Client: The target is a C-GCAxxG-C-C family protein from Marinilabiliales, and the sequence may be one domain of it. The binder is a 68-residue minibinder.
Target sequence: MTHILDYTILSEKAIEKFWTDYNCAQSVLFAYSDYLPIDTNTSLSVSCGFGGGMGRLQETCGAVSAAYMVFGLLSESATNDNREHIEDTYSMIQKFHNLFIQNQGTSNCKELLNCDLNTEEGQNYFKSNNLKKTICESCIKASIKLIHQVITERDNAPH
Starting binder sequence: MTVDEYIAEFEEVQAKAKELGPAANKLRRDLFYLIVRVQAEPEKFTKEELKKYLESYKKELAEIKAQQ

In silico complex, binder last:
């Protein structure tokens, strides 16, 4: 039996959102917004600037940035001490980062796509090589799978 | 109950906790963690443990609701 918090179901939800004119960061955070303490409209707004590797600067991949937001939401409920909240979040991020690099090679949008989205040539390259599907979808799936791996491997997860 | 049936019960408690607003935020996060871990590694949980978790979370939900 398949459950709503199965990472494959959440990946399908994120990818569906991604193909309805939302960026990769919005899509990943949206997939978790019904289950974490953030409402859907806020999740879409706060993550909006992180698509295209942070506003098309092509730095950190939006699927990776959204994973960091998920970890922050998870850690906030665990403690009243903000320093402990920060350190717990950073611990999950560092683990996620290492796994994401092993899975995808890099977390940098420009390196992942190998084109400059701020040029006509780069936009044409992105579209003609179907990079939204071949690269960006893969990053979304990897991000969500690795979020769940990090959570599962925590020995002291709050509950 | 089976493990899958326990997971469905935890998901129901989480959905009800969402309806209670910010007072249930900790409960929602705790359930998120438990559901993810049970789905990933069901062999690490006995049915007695799952029953105890479910009873505890249902009690917590009822306590939060009573304070609304």
Every structure and every verdict here is computed; nothing has been measured. Step one takes four substitutions in the binder together: I7H and Q14M on helix 1, R29T and Q39F on helix 2. What do they do?

Consultant: Together they are predicted to destabilize the complex, so the starting design remains the incumbent. R29 lies along the target's P37, L74, E76 and S77 and hydrogen-bonds to S77 and the backbone of L73; T29 keeps only P37, probably because it is too short to reach further. H7 loses I7's contact with H3, and M14 loses Q14's hydrogen bond to the backbone of Y35. F39 does settle on H3 and D6. With four changes at once, none can be singled out.

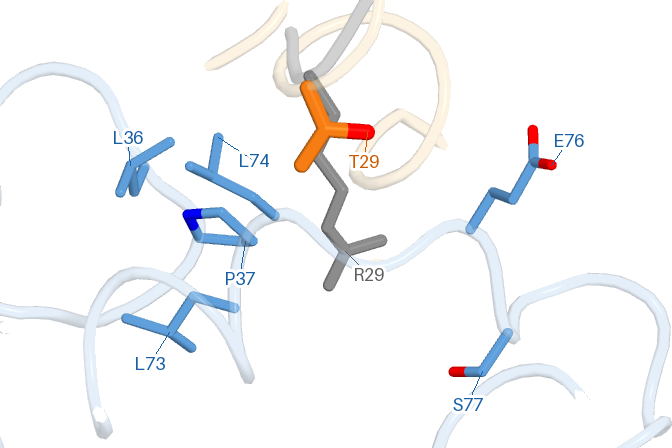
R29T in close-up, with the old side chain gray, the new one orange and target residues L36, P37, L73, L74, E76 and S77 blue. In every panel, a dashed line is a polar contact in that particular model; the text goes by what most predictions agree on, which may be fewer bonds.

Client: Next, R28A, D30A, F32S and Q39A, all on helix 2. How does the complex respond?

Consultant: The predicted effect is strongly negative, and the incumbent stays. F32 sits among the target's L5, Y32, Y35, L36, L74 and I151, while R28 hydrogen-bonds to the backbone of D34 and L36. With the substitutions in place, the model no longer settles on a trustworthy docked arrangement, so there are no new contacts to read. A likely contributor is S32, which is too small and polar to replace an aromatic ring among nonpolar neighbours, but the step doesn't isolate it.

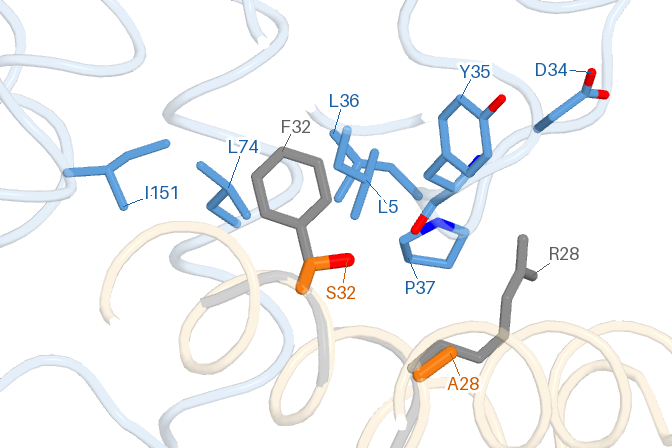
F32S and R28A laid onto the earlier design's pose, near target residues L5, D34, Y35, L36, P37, L74 and I151.

Client: Now R28Q alone. Does a neutral side chain serve at that spot?

Consultant: Yes: it is predicted to stabilize the complex, and R28Q is carried forward. Q28 gives up the hydrogen bond to the backbone of D34 but keeps the one to L36, and it rests against Y35 and L36. Nearby, binder K18 trades its salt bridge with D34 for hydrogen bonds to the backbone of S33, L36 and I38. R29 loses its hydrogen bond to S77. My inference is that the new backbone bonds from K18 outweigh what is lost.

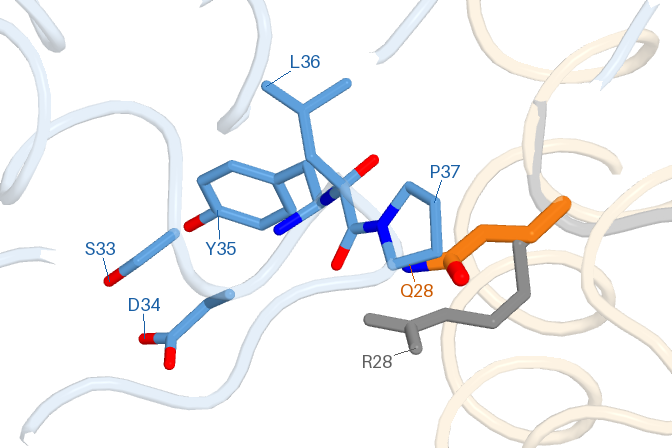
R28Q in close-up, with target residues S33, D34, Y35, L36 and P37.

Client: On that new incumbent, D4L, I7F and K18D change helix 1, and E41D changes the loop after helix 2. What happens?

Consultant: The modelled interaction gets much weaker, so none of them is kept. K18's three backbone hydrogen bonds disappear, and D18 puts a negative charge close to the target's D34, where repulsion is the likeliest problem. L4 loses D4's hydrogen bond to H3 and its contact with M1. F7 still touches H3, whereas D41 loses E41's contact with T152. Since the four arrive together, the blame on K18D remains an inference.

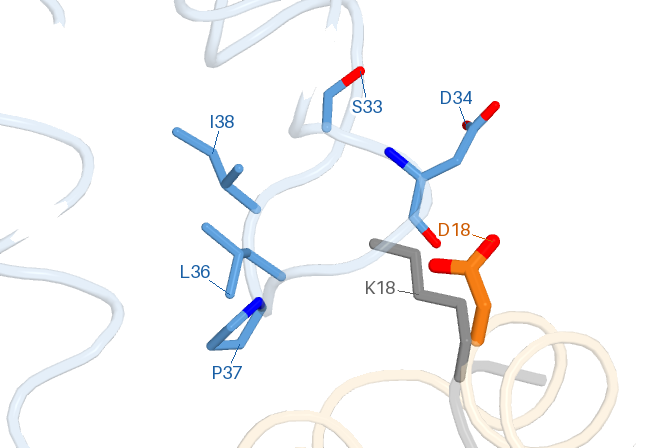
K18D in close-up, with target residues S33, D34, L36, P37 and I38.

Client: Y33T and R37K come next, both on helix 2. Is the pair helpful or harmful?

Consultant: The pair is predicted to boost binding, and both substitutions join the incumbent. The contacts don't readily show why. Y33 rests on L74, I151 and R154, but T33 only grazes them. R37 hydrogen-bonds to N156; K37 instead bonds to the backbone of R154, keeping the positive charge. Neither substitution is tested alone, so the credit is shared.

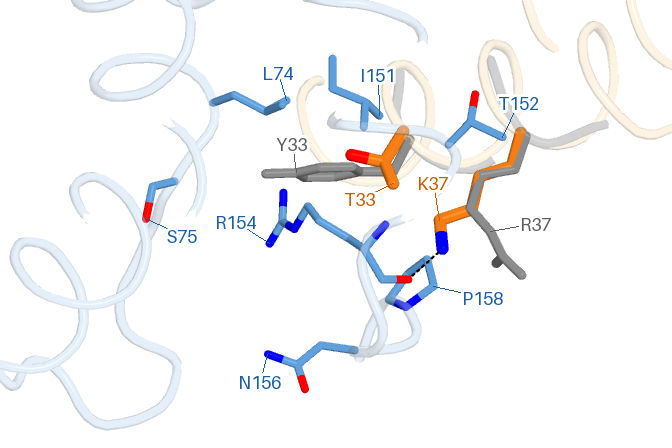
R37K and Y33T in close-up, with target residues L74, S75, I151, T152, R154, N156 and P158.

Client: Then Q14L on helix 1 with D30N on helix 2. What is the verdict?

Consultant: Essentially level, so the incumbent stands without them. L14 still lies against Y35 but can't make Q14's hydrogen bond to its backbone, and Q28 also loses its bond to the backbone of L36. Meanwhile D30, a negative charge close to the target's E76, becomes a neutral asparagine that just brushes it. Perhaps the eased repulsion offsets the lost hydrogen bonds.

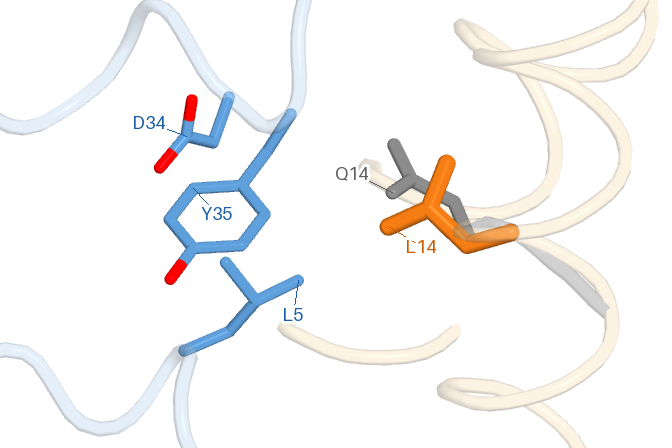
Q14L in close-up, with target residues L5, D34 and Y35.

Client: Four more: A8S and E11D on helix 1, A40Y at the end of helix 2, and E41M in the loop. Where does that leave the design?

Consultant: Worse off: the set is predicted to diminish binding, and the incumbent stays. E11 touches H3 and I4 and hydrogen-bonds to the backbone of I4 and L5, but D11 keeps only the I4 contact. Its shorter side chain plausibly explains those lost contacts, though not necessarily the whole result. S8 merely skims M1, and Y40 and M41 both stay against T152, as A40 and E41 do.

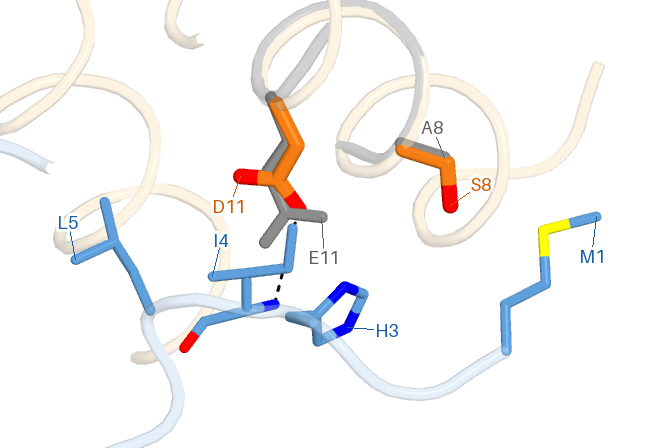
E11D and A8S in close-up, with target residues M1, H3, I4 and L5.

Client: What about D4I with I7Y, both on helix 1 near the target's first residues?

Consultant: The predicted effect is negative, and neither is adopted. I4 can't replace D4's hydrogen bond to H3, which may be part of the cost, and it scarcely meets M1 or H3. Y7 holds the H3 contact that I7 has. Elsewhere, K37 and Q39 gain hydrogen bonds to the backbone of N156 and D6, while E11 leaves H3 and Q28 loses both its contact with Y35 and its bond to L36.

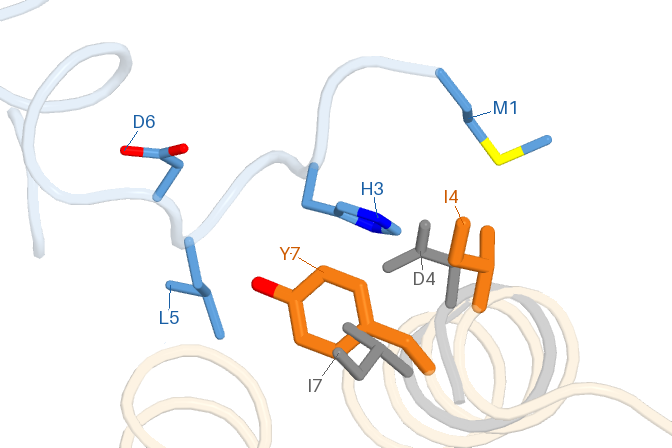
D4I and I7Y in close-up, with target residues M1, H3, L5 and D6.

Client: A8T on its own, then. Does position 8 care?

Consultant: Apparently not: the prediction is practically unchanged, and A8 stays. Alanine only skims M1 and H3, and threonine only skims H3. With so little contact before or after, there is probably little to gain or lose.

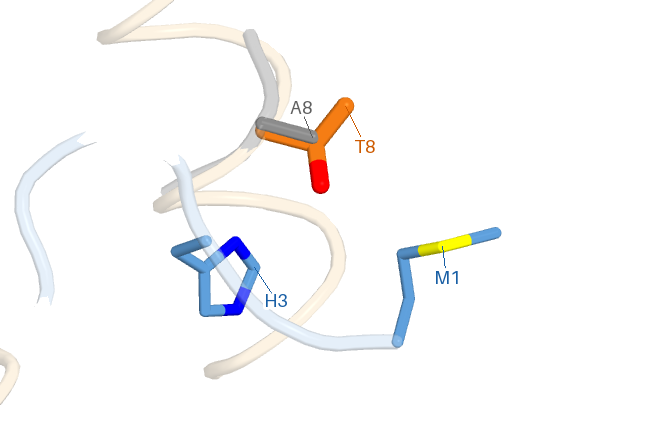
A8T in close-up, with target residues M1 and H3.

Client: The next set is E11L on helix 1, N25P and F32R on helix 2, and E41N in the loop. How does it fare?

Consultant: Very poorly. The set is predicted to destabilize the complex severely, and the incumbent is retained. The model finds no dependable placement for the variant, so its contacts can't be compared. At stake are E11's bonds to the backbone of I4 and L5, N25's contact with P37, F32's place among six target residues and E41's contact with T152. A charged arginine among nonpolar L5, L36 and L74 is a plausible cause, but this step can't separate it from the others.

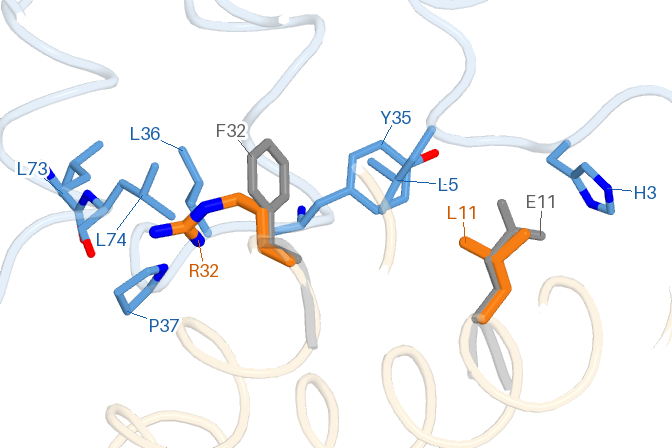
F32R and E11L laid onto the earlier design's pose, near target residues H3, L5, Y35, L36, P37, L73 and L74.

Client: Here position 32 gets a flexible nonpolar residue: F32M, paired with Q39E. Better or worse?

Consultant: Worse; the modelled interaction gets weaker, and F32 and Q39 remain. M32 keeps L5, Y32, Y35, L36 and L74 but loses I151. E39 contacts H3, yet its negative charge lies close to the target's D6, and that repulsion may contribute. D4 gains a hydrogen bond to the backbone of M1, which evidently doesn't compensate.

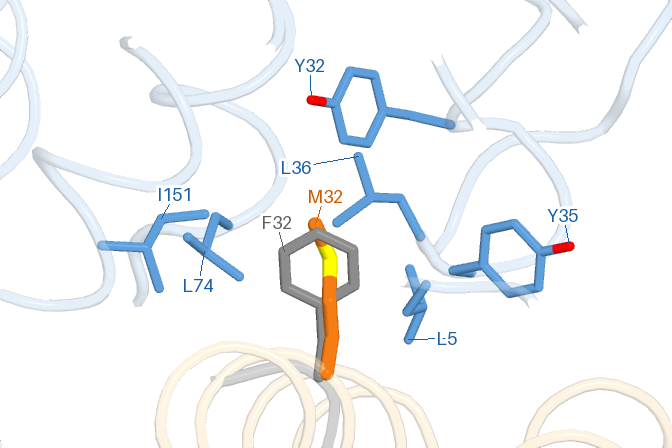
F32M in close-up, with target residues L5, Y32, Y35, L36, L74 and I151.

Client: Now D4A and E11D on helix 1, with D30N and I35M on helix 2. What does the model say?

Consultant: It predicts weaker binding, so all four are dropped. A4 has no lasting contact with the target, having lost D4's hold on M1 and H3, and its small, nonpolar side chain offers no replacement. D11 just grazes I4 and Y35. N30 moves away from E76 to H159, M35 stays on L5 as I35 does, and Q39 makes firmer contact with L5 and D6. The cost can't be assigned to one position.

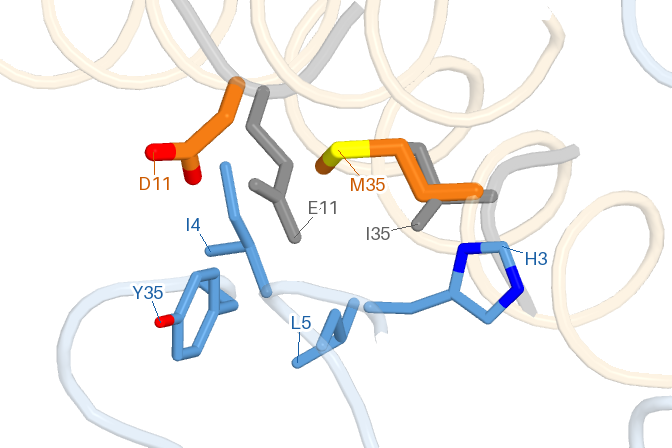
E11D and I35M in close-up, with target residues H3, I4, L5 and Y35.

Client: Consider a set of nonpolar replacements: Q14A on helix 1, and F32L, V36L and A40V on helix 2. Do they suit the site?

Consultant: As a set, no: they are predicted to diminish binding greatly, and the incumbent holds. L32 keeps only L5 and L36 of F32's six contacts, probably because leucine lacks the breadth of an aromatic ring. A14 loses Y35 altogether, and Q28 loses its contacts with Y35 and L36. On the other side, L36 of the binder adds L5 to V36's contacts with H148 and I151, V40 stays on T152, and T33 settles on I151.

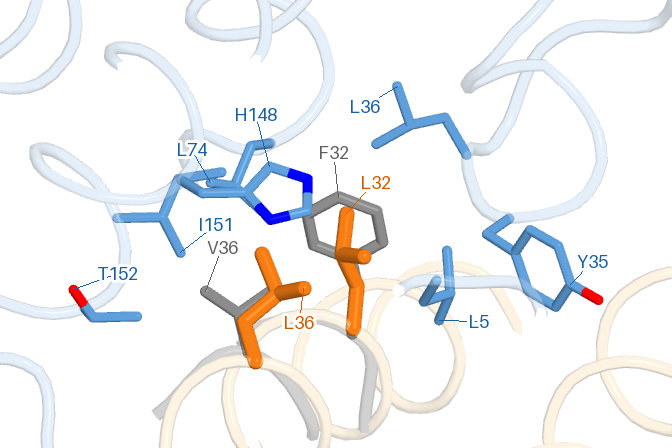
F32L and V36L in close-up, with target residues L5, Y35, L36, L74, H148, I151 and T152.

Client: F32Y alone keeps the ring and adds a hydroxyl. Is that tolerated?

Consultant: No, the predicted effect is strongly negative, and F32 stays. The contact list alone wouldn't reveal it: Y32 of the binder keeps all six of phenylalanine's contacts and gains a hydrogen bond to H148, while Q39 settles on H3. One possible reason is the cost of placing a polar hydroxyl in largely nonpolar surroundings. Because this is a single substitution, the loss belongs to it.

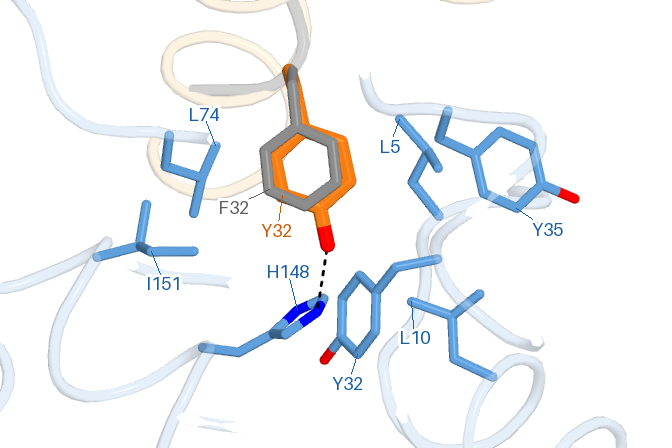
F32Y in close-up, with target residues L5, L10, Y32, Y35, L74, H148 and I151.

Client: A8V on helix 1 and T33I on helix 2 come as a pair. Any effect?

Consultant: No real change is predicted, so the incumbent keeps A8 and T33. V8 glances off H3, much as alanine does. I33 makes proper contact with I151, where T33 only skims it, as nonpolar side chains readily do. K37 gains a hydrogen bond to the backbone of N156 and Q39 rests on H3, but these additions don't shift the overall verdict.

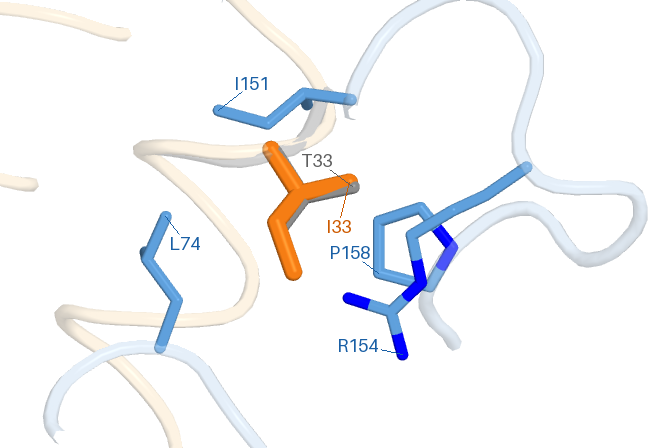
T33I in close-up, with target residues L74, I151, R154 and P158.

Client: Next are D4Y and Q14L on helix 1, with F32I and Q39A on helix 2. What is the outcome?

Consultant: A large predicted loss, so none is carried forward. I32 holds Y35, L36 and L74 but gives up L5, Y32 and I151, perhaps because it is smaller than phenylalanine. Y4 barely meets M1, L14 keeps its contact with Y35 without the hydrogen bond, and Q28 again loses Y35 and L36. A39 does rest on H3, and E11 gains a hydrogen bond to it. The four effects remain entangled.

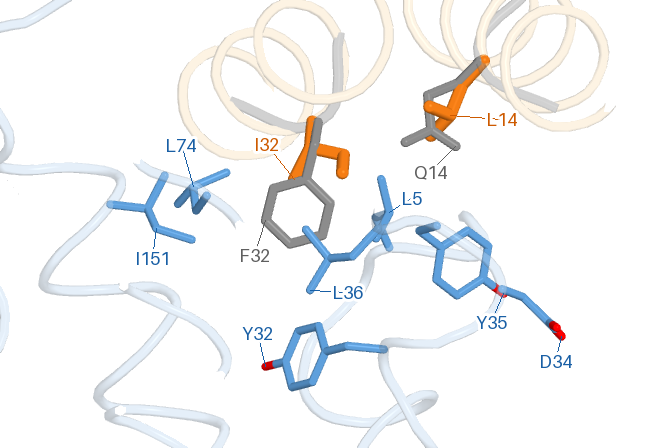
F32I and Q14L in close-up, with target residues L5, Y32, D34, Y35, L36, L74 and I151.

Client: Two charge reversals follow: E11R on helix 1 and R29D on helix 2. How do they do?

Consultant: They are predicted to destabilize the complex badly, and the incumbent stays. R29 lies on P37 and L74 and forms a salt bridge with the target's E76. D29 would bring a negative charge towards that glutamate, a likely source of repulsion. The model gives no reliable pose for the pair, so that remains an inference, and E11R may share the blame.

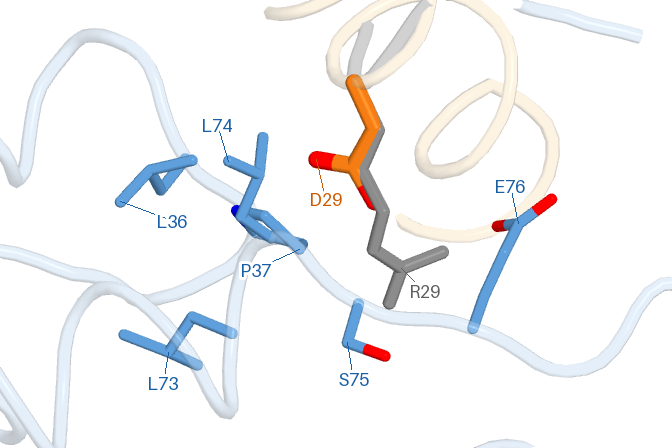
R29D laid onto the earlier design's pose, near target residues L36, P37, L73, L74, S75 and E76.

Client: This step combines E11G on helix 1 with R29I, Q39N and A40M on helix 2. What becomes of the interface?

Consultant: It improves: the set is predicted to stabilize the complex, and all four substitutions enter the incumbent. I29 loses the salt bridge with E76 but keeps P37 and L74. N39 hydrogen-bonds to the backbone of I4 and L5, and M40 reaches Y7 and H148 as well as T152. I35 also gains I4. Against that, G11 only brushes I4, and K37 loses its bond to the backbone of R154. The new contacts from N39 and M40 may outweigh those losses, though no substitution earns sole credit.

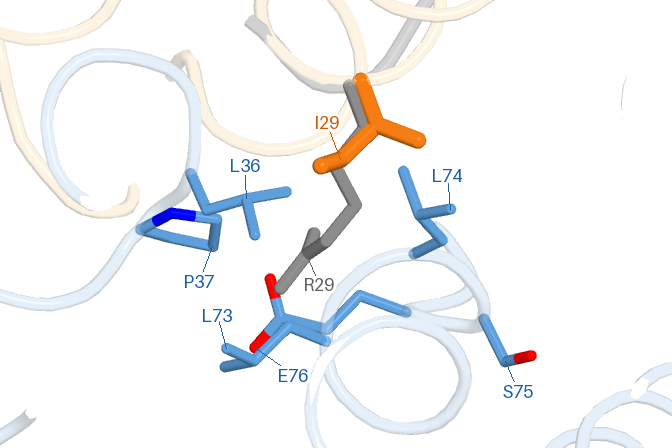
R29I in close-up, with target residues L36, P37, L73, L74, S75 and E76.

Client: On that incumbent, try A8S with Q28R, I29R and K37R, which puts arginine at three helix 2 positions. Does it matter?

Consultant: Not noticeably; the prediction stays about level, and the incumbent is unchanged. R28 hydrogen-bonds to the backbone of D34 and L36, where Q28 uses Y35 and L36. R29 regains the salt bridge with E76 and keeps L74 but loses P37. R37 moves from T152 to A157 and P158, and S8 has no lasting contact. K18 gives up backbone bonds to S33 and L36 for a salt bridge with D34. The gains and losses may simply balance.

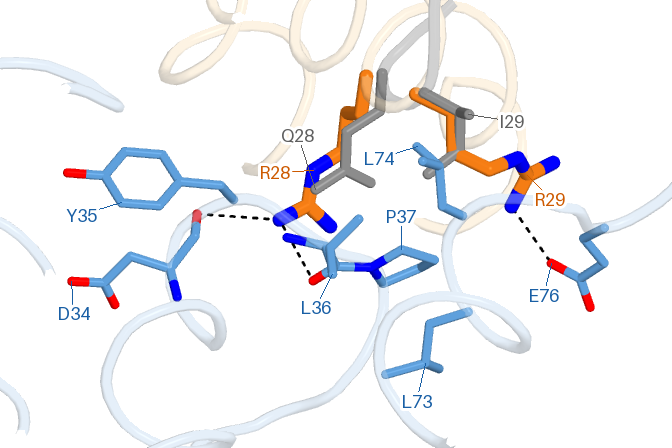
I29R and Q28R in close-up, with target residues D34, Y35, L36, P37, L73, L74 and E76.

Client: Which design stands at the end, and how does it compare with the start?

Consultant: The overall best carries E11G, R28Q, I29 in place of R29, Y33T, R37K, Q39N and A40M. It is predicted to bind far better than the starting design, with a confidently modelled interface.
Final binder sequence: MTVDEYIAEFGEVQAKAKELGPAANKLQIDLFTLIVKVNMEPEKFTKEELKKYLESYKKELAEIKAQQ

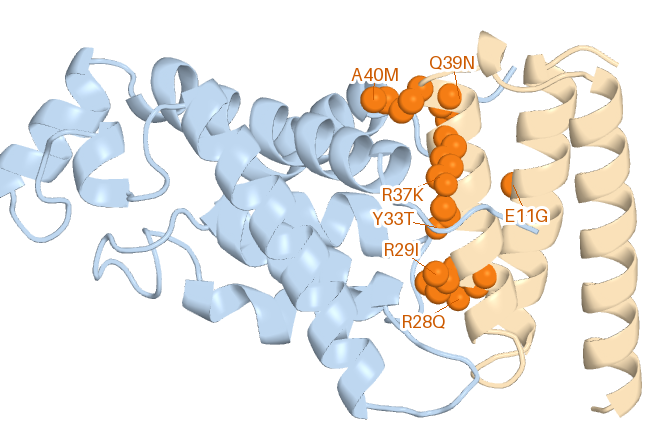
The whole final complex, with the target pale blue, the binder pale orange and the side chains that differ from the start shown as orange spheres.

Client: So what does this target want from a binder?

Consultant: The predictions favor a nonpolar core on helix 2, edged with hydrogen bonds. F32 is its centre, among the target's L5, Y32, Y35, L36, L74 and I151. Every replacement tried there loses, and tyrosine does so alone. I35 and V36 extend this nonpolar surface, and position 29 suits a side chain that reaches L74. Isoleucine arrives in a winning set, while arginine appears in a level one.

Around that core, the predictions favor side chains that bond to the target's backbone: K18 and Q28 around S33 to I38, and N39 at I4 and L5. Glutamine at 28 has a clear gain of its own, although arginine returns there without visible harm in a mixed set. M40 adds reach towards Y7, H148 and T152. D4 is worth keeping, since all its replacements fall in losing sets, while position 8 seems indifferent.

What to avoid is polarity at 32, and negative charge facing D34, E76 or D6. The charge warnings rest on combined substitutions, so they are less certain than the lesson from F32Y.